The target is a MORN repeat variant from Streptomyces.

Target sequence: MASVPRIDIDDPDVDMDGAQRLLYRGRLFTGEVAEYQSGHLISLDEYTDGVPNGLSREWYQDGSPRSEGVARHGQSVGEWKEWYPNGVLRSRQFFDSTPASLRDEDTWDEDGVPLTTWRRDGGGAPL

Starting binder sequence: MTAEEAFEEFFEKKPWAEDFLREQVEKGVTLKDIAKELFNYVDSGDITFRQFAFFLRKKIKKILQ

Predicted structure:
Amino acid sequence: MASVPRIDIDDPDVDMDGAQRLLYRGRLFTGEVAEYQSGHLISLDEYTDGVPNGLSREWYQDGSPRSEGVARHGQSVGEWKEWYPNGVLRSRQFFDSTPASLRDEDTWDEDGVPLTTWRRDGGGAPL
Amino acid sequence: MTAEEAFEEFFEKKPWAEDFLREQVEKGVTLKDIAKELFNYVDSGDITFRQFAFFLRKKIKKILQ
């Protein structure tokens, strides 16, 4: 029923404590933290108790997606993607959830041609 | 030292960084991208990227006022 609150990261009531936790009006913030550039939403991140936790998204000023992924306890988990302004996938990363660490990465150029591939364990999958 | 002190020290020791910051802001580069570039030159272990970006955001707002 209740929607989550949303605050602007540039709001003068937003602060950060010595433990990197986000405060709003002196209290640890739970909700969505937005960033705007020239009136356009360019970033939206979910926070719990002042720490990134949930969906994390960025856009170019024209509204096309720039990146997305999920954080847990301030750490990237699962699949993270970035796109070029033309909509072509630029990178795909996969982070383990326990421990939170990079497992896979693929990158492409603006035409979708593969550039790099990295795998933490070399990919010795059974056949 | 505190993360805020480390942030202030960075700009004191690297006077080129303020000019770089002003140029990038004028060009419309996002704060996150500016912070990523500048953080490559941070030598202190007393400040994280997230703290650096937060203090940079406050600095940019002062510049724009």

Every structure and binding outcome described here is a computational prediction, not a measurement.

## Round 1: K32M

K32M, in the binder's third helix, gives a far poorer predicted binder than the starting design, our first reference. Lys32 forms a salt bridge with the target's Glu58. Methionine has similar reach but no charge, and with it the binder can no longer be placed reliably, which suggests that the charge pair is an anchor.

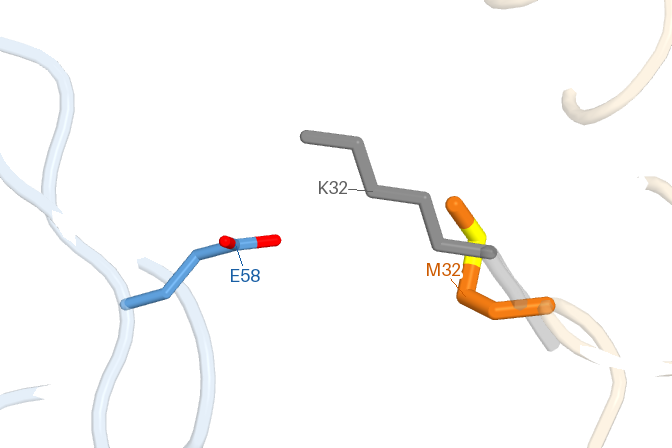
K32M beside the target's Glu58, with the old side chain in gray, the new one in orange and the target in blue. In every panel, a dashed line is a polar contact in that particular model; the discussion ignores those that don't recur across predictions.

## Round 2: R50M

Predicted affinity is much lower with R50M, in the fourth helix. The binder's Arg50 lies against the target's Gln20 and Pro52 and hydrogen bonds to the Gln20 backbone. A methionine side chain cannot donate that bond, which may be why no convincing complex emerges.

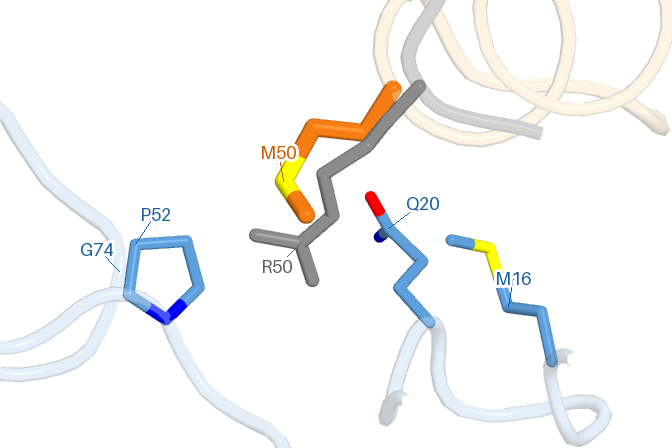
R50M with the target's Met16, Gln20, Pro52 and Gly74.

## Round 3: F54V

F54V, one turn further along, is predicted to be very harmful. The binder's Phe54 covers a stretch of target strand made of Val14, Asp15 and Met16. Valine is hydrophobic too, but probably too short to span this patch, and the binding mode becomes uncertain.

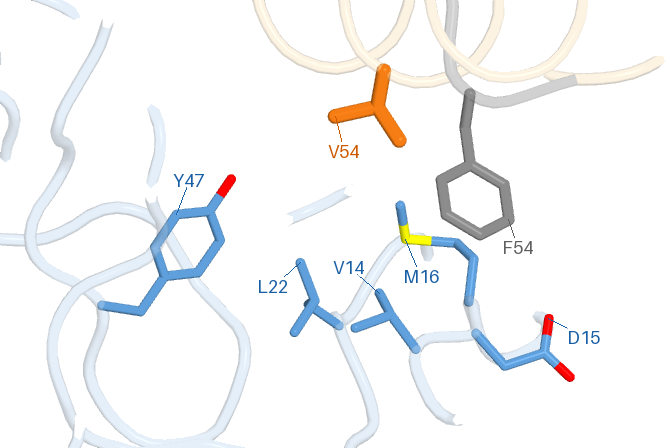
F54V with the target's Val14, Asp15, Met16, Leu22 and Tyr47.

## Round 4: F54M

F54M also makes a much poorer predicted binder, again without a dependable placement. Methionine reaches further than valine, but a flexible chain seems a poor substitute for a broad, flat ring lying on the target's strand.

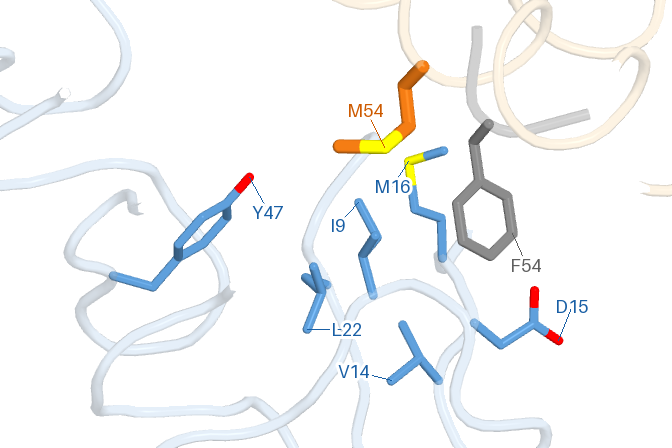
F54M among target residues including Ile9, Val14, Asp15 and Met16.

## Round 5: F54H

With F54H, predicted affinity is lower, though the drop is smaller than with valine or methionine. Histidine keeps a flat ring but is smaller and more polar than phenylalanine. The ranking hints that both shape and hydrophobicity matter, although the complex is too uncertain to show this. The binder keeps Phe54.

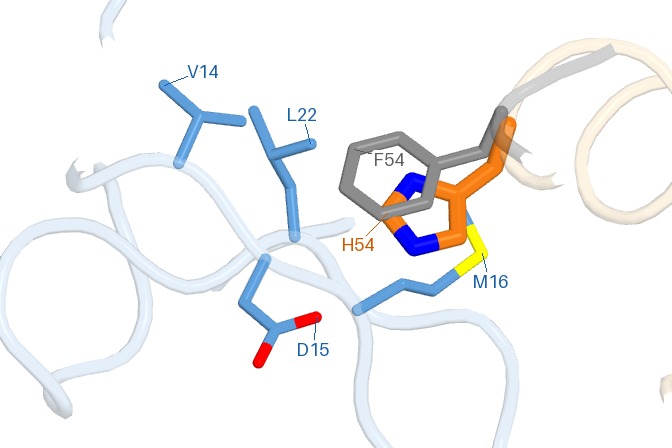
F54H with the target's Val14, Asp15, Met16 and Leu22.

## Round 6: K61R

K61R, late in the fourth helix, is predicted to be harmless but brings no gain. The binder's Lys61 rests on the target's Asp10 and hydrogen bonds to its backbone. Arginine keeps the bond without the packing, apparently an adequate replacement. The reference stays as it is.

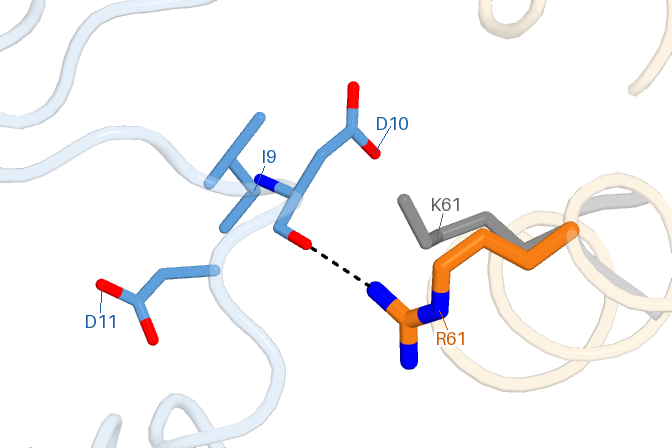
K61R with the target's Ile9, Asp10 and Asp11.

## Round 7: K61Q

Predicted affinity is essentially unchanged by K61Q. Glutamine hydrogen bonds to the side chain of the target's Asp10 instead of its backbone, so a positive charge seems optional here. The mutation is not carried forward.

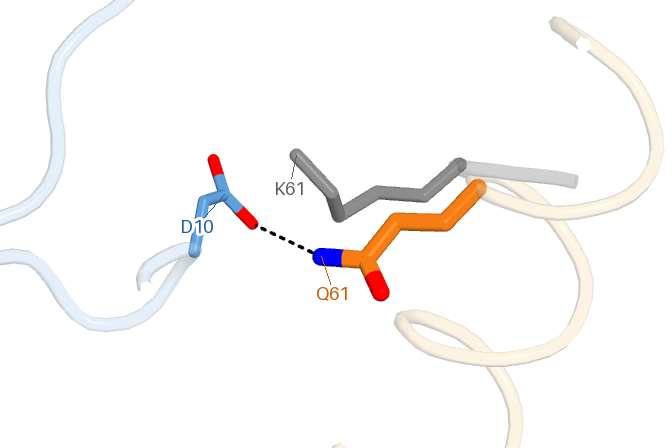
K61Q beside the target's Asp10.

## Round 8: R50L

R50L is predicted to be very harmful, leaving the binder without a well-defined position. Like methionine, leucine offers a hydrophobic surface but cannot replace arginine's hydrogen bond to the backbone of the target's Gln20. That points again to a need for the polar tip.

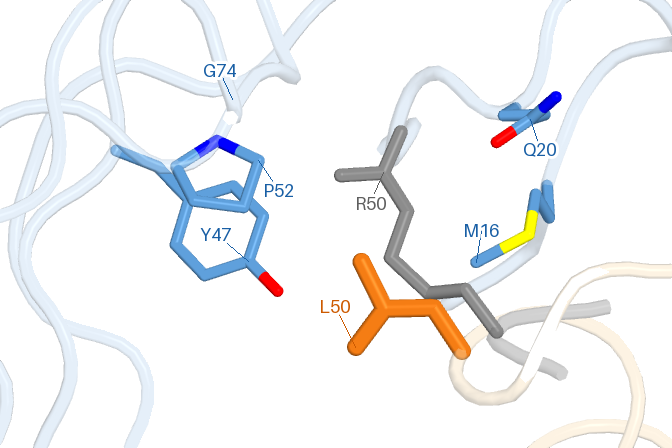
R50L with the target's Met16, Gln20, Tyr47, Pro52 and Gly74.

## Round 9: Q51I

Q51I yields a poorer predicted binder. Gln51, in the binder's fourth helix, sits against the target's Gln20. Branched, nonpolar isoleucine may suit that polar neighbor less well, but the modelled complex is too unreliable to tell.

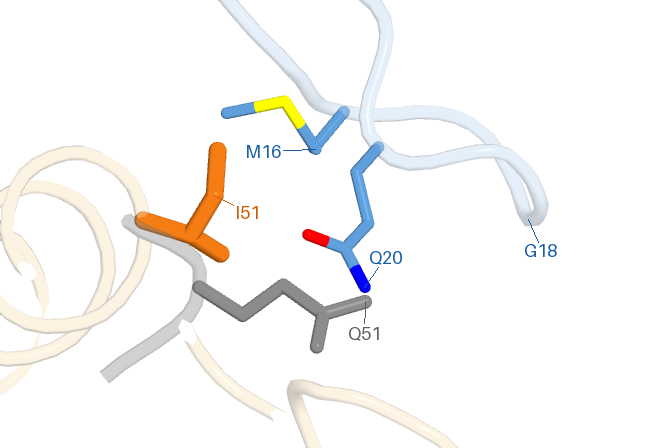
Q51I with the target's Met16, Gly18 and Gln20.

## Round 10: T30L

T30L, in the loop before the third helix, lowers predicted affinity. The binder's Thr30 nestles against the target's Ile42, whereas leucine only grazes that residue and the target's Gln37 and Arg66. The binder's Arg57 also loses its packing against the target's Asp10. Extra hydrophobic bulk seems of little use unless it fits.

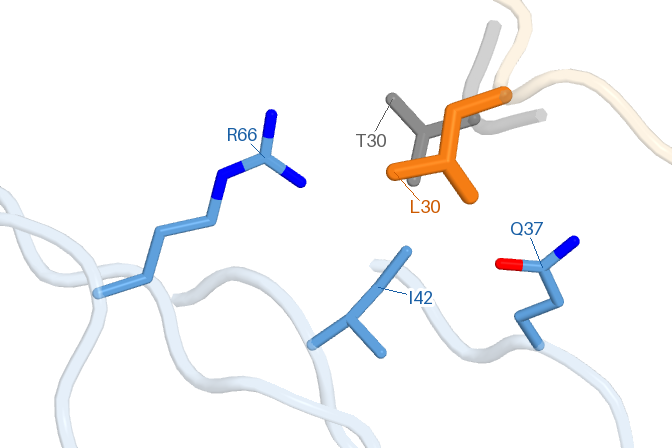
T30L with the target's Gln37, Ile42 and Arg66.

## Round 11: Q51R

Q51R is predicted to be harmful. Where glutamine sits snugly on the target's Gln20, arginine merely brushes it and the target's Met16 and Asp17. The binder's Thr30 and Arg57 also stop packing against the target's Ile42 and Asp10, respectively, so the longer side chain may unsettle the wider interface.

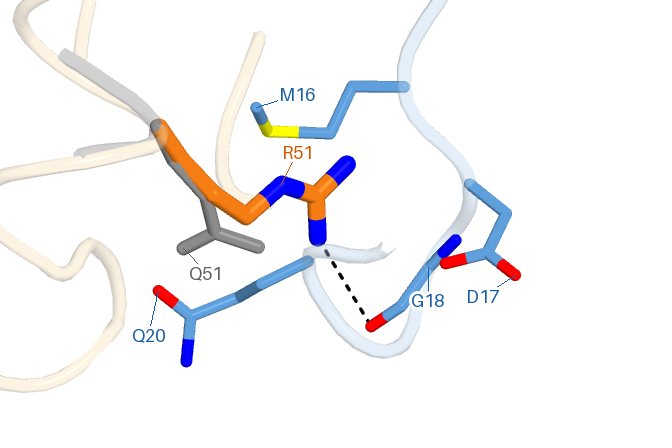
Q51R with the target's Met16, Asp17, Gly18 and Gln20.

## Round 12: L31P

L31P makes a better predicted binder and becomes the reference. The contacts do not explain why: leucine and proline both only skim the target's Glu35, and the binder's Arg57 loses its packing against the target's Asp10. Proline often suits the start of a helix, so it may steady the beginning of the third one.

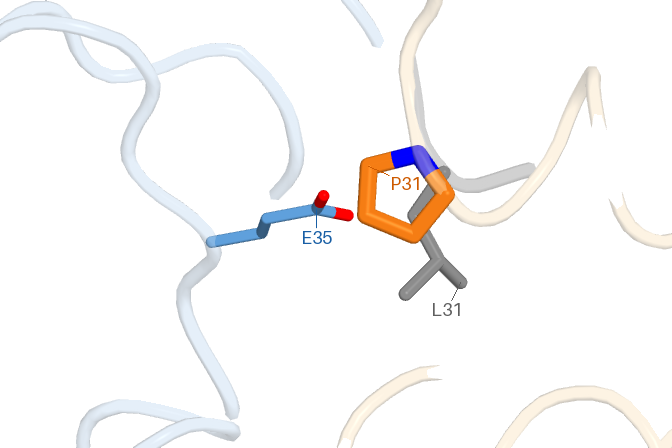
L31P beside the target's Glu35.

## Round 13: R50L

Added to the L31P reference, R50L lowers predicted affinity. This time the contacts can be read, and leucine fits against the target's Met16, Gln20 and Pro52. Missing are the hydrogen bonds that arginine makes in this reference to the backbone and side chain of Gln20. Packing alone apparently cannot make up for them.

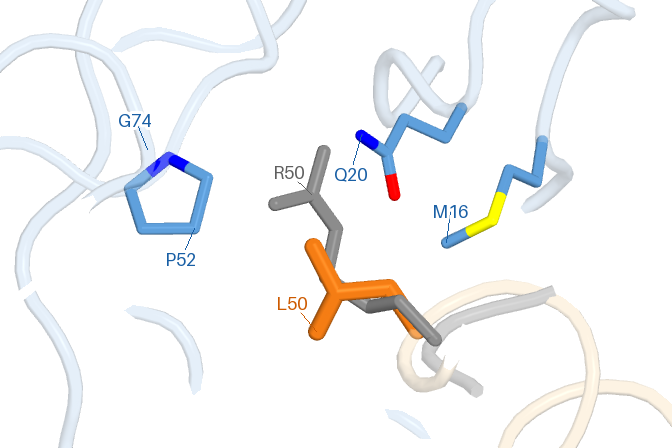
R50L with the target's Met16, Gln20, Pro52 and Gly74.

## Round 14: Q51R

On the same reference, Q51R gives a far poorer predicted binder. Here the binder's Gln51 contacts the target's Met16 and Gln20 and hydrogen bonds to the backbone of its Gly18. Arginine retains only the Gln20 packing, suggesting that glutamine's length and amide group match this site.

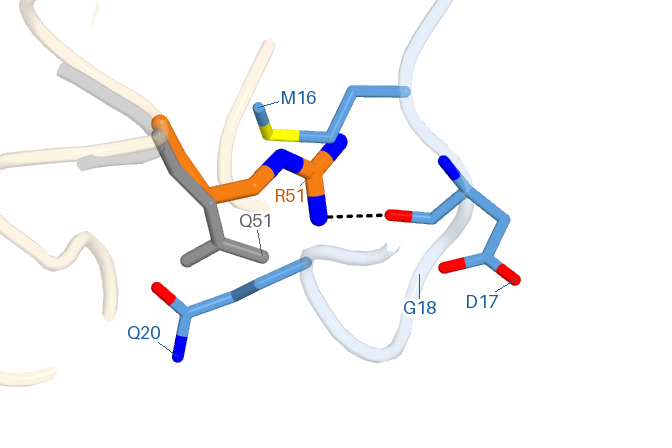
Q51R beside the target's Met16, Asp17, Gly18 and Gln20.

## Round 15: T48G

T48G, in the loop before the fourth helix, is predicted to be helpful and joins L31P in the reference. Glycine gives up threonine's hydrogen bond and packing with the target's Gln20. In exchange, the backbones of the binder's Phe49 and Arg50 hydrogen bond to Gln20, and Arg50 gains contact with the target's Met16. Removing the side chain probably lets Gln20 settle against the start of the helix.

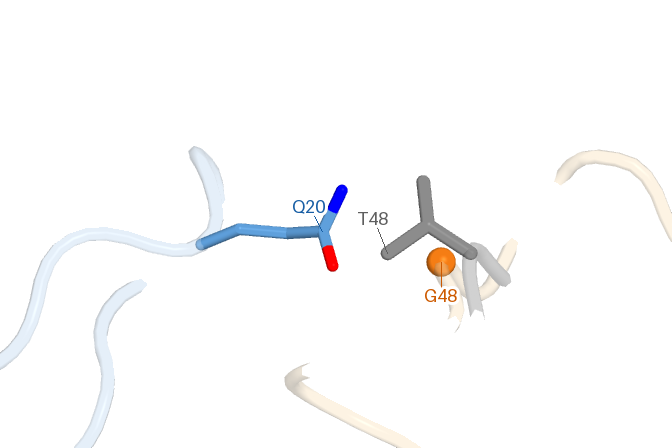
T48G beside the target's Gln20.

## Round 16: R57K

Predicted affinity is lower with R57K, in the fourth helix. Both side chains lie against the target's Ile9 and Glu35 and form a salt bridge with the latter, and lysine adds one to the target's Asp10. The binder's Phe54 also reaches Ile9, and its Lys36 no longer sits near the like charge of the target's Arg66. These changes look favorable and do not explain the loss. Arg57 stays.

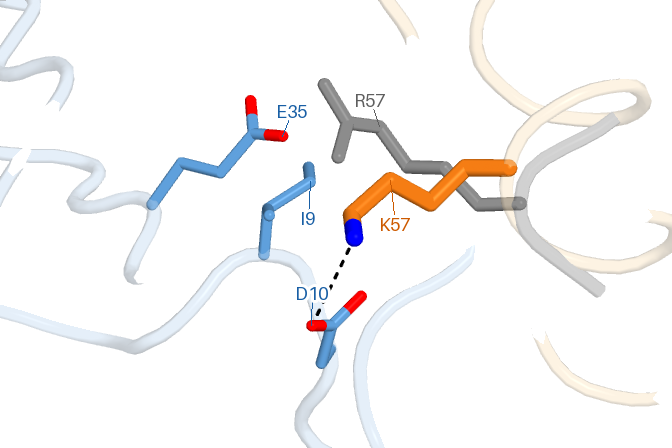
R57K with the target's Ile9, Asp10 and Glu35.

## Round 17: P31Y

P31Y is predicted to be harmful. Tyrosine makes fuller contact with the target's Glu35, and the binder's Phe54 reaches the target's Ile9. However, the binder's Gly28 and Thr30 lose their holds on the target's Gln37 and Ile42. The binder's Lys32 also trades the target's Glu58 for its Ser43 and Asp45. The ring seems to gain its contact by displacing its neighbors, and Pro31 remains.

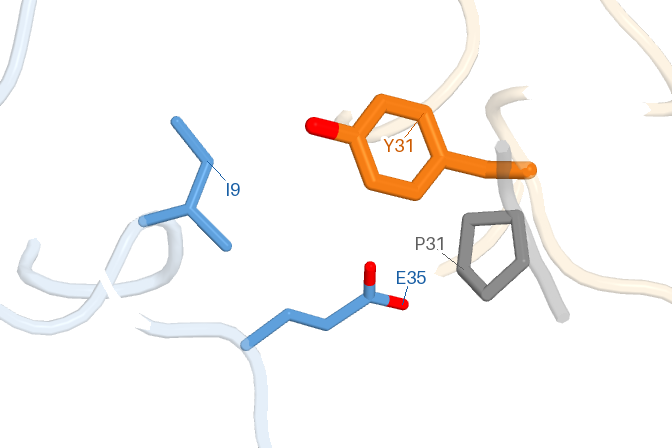
P31Y with the target's Ile9 and Glu35.

## Round 18: T30Y

With T30Y, predicted affinity is higher, and the mutation is kept. Threonine contacts only the target's Ile42, while tyrosine extends across the target's Gln37, Gln61 and Arg66 as well, hydrogen bonding to the backbones of its Trp59 and Gln61. A ring with a polar tip plausibly supplies the fit that leucine lacks.

Elsewhere, the binder's Lys32 adds a salt bridge to the target's Asp45, its Phe54 reaches the target's Ile9, and its Lys36 is no longer close to the target's Arg66.

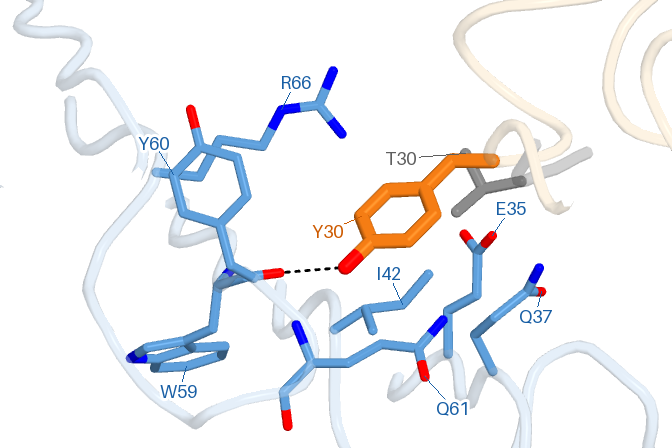
T30Y among target residues including Gln37, Ile42, Trp59, Gln61 and Arg66.

## The best design

The top-ranked variant is T30Y/L31P/T48G, a far better predicted binder than the start, with a confidently modelled interface.

Final binder sequence: MTAEEAFEEFFEKKPWAEDFLREQVEKGVYPKDIAKELFNYVDSGDIGFRQFAFFLRKKIKKILQ

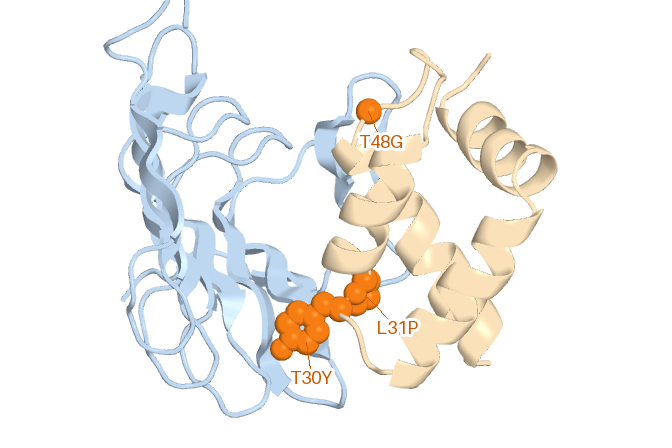
The whole final complex, with the target in pale blue, the binder in pale orange and the side chains that differ from the start as orange spheres.

## What this target wants

The predictions favor a binder that holds the target in two regions. On the binder's fourth helix, they favor a hydrophobic aromatic ring, Phe54, over the target's Ile9, Val14, Asp15 and Met16. Around the target's Gln20, they favor side chains that both pack and hydrogen bond, the binder's Arg50 and Gln51, with Gly48 apparently leaving room for backbone bonds. Arginine is preferred to lysine at binder position 57, facing the target's Asp10 and Glu35, while position 61 accepts lysine, arginine or glutamine.

Around the start of the binder's third helix, they favor Tyr30, whose ring packs broadly and whose hydroxyl can reach the target's backbone, followed by Pro31. Complementary charges complete this region: the binder's Lys32 pairs with the target's Asp45 and Glu58, and the binder's Asp33, untested here, with the target's Arg66.

The changes to avoid in the binder, by these predictions, are nonpolar replacements for Lys32, Arg50 or Gln51, a smaller or nonaromatic residue at 54, arginine at 51, leucine at 30 and bulky tyrosine at 31.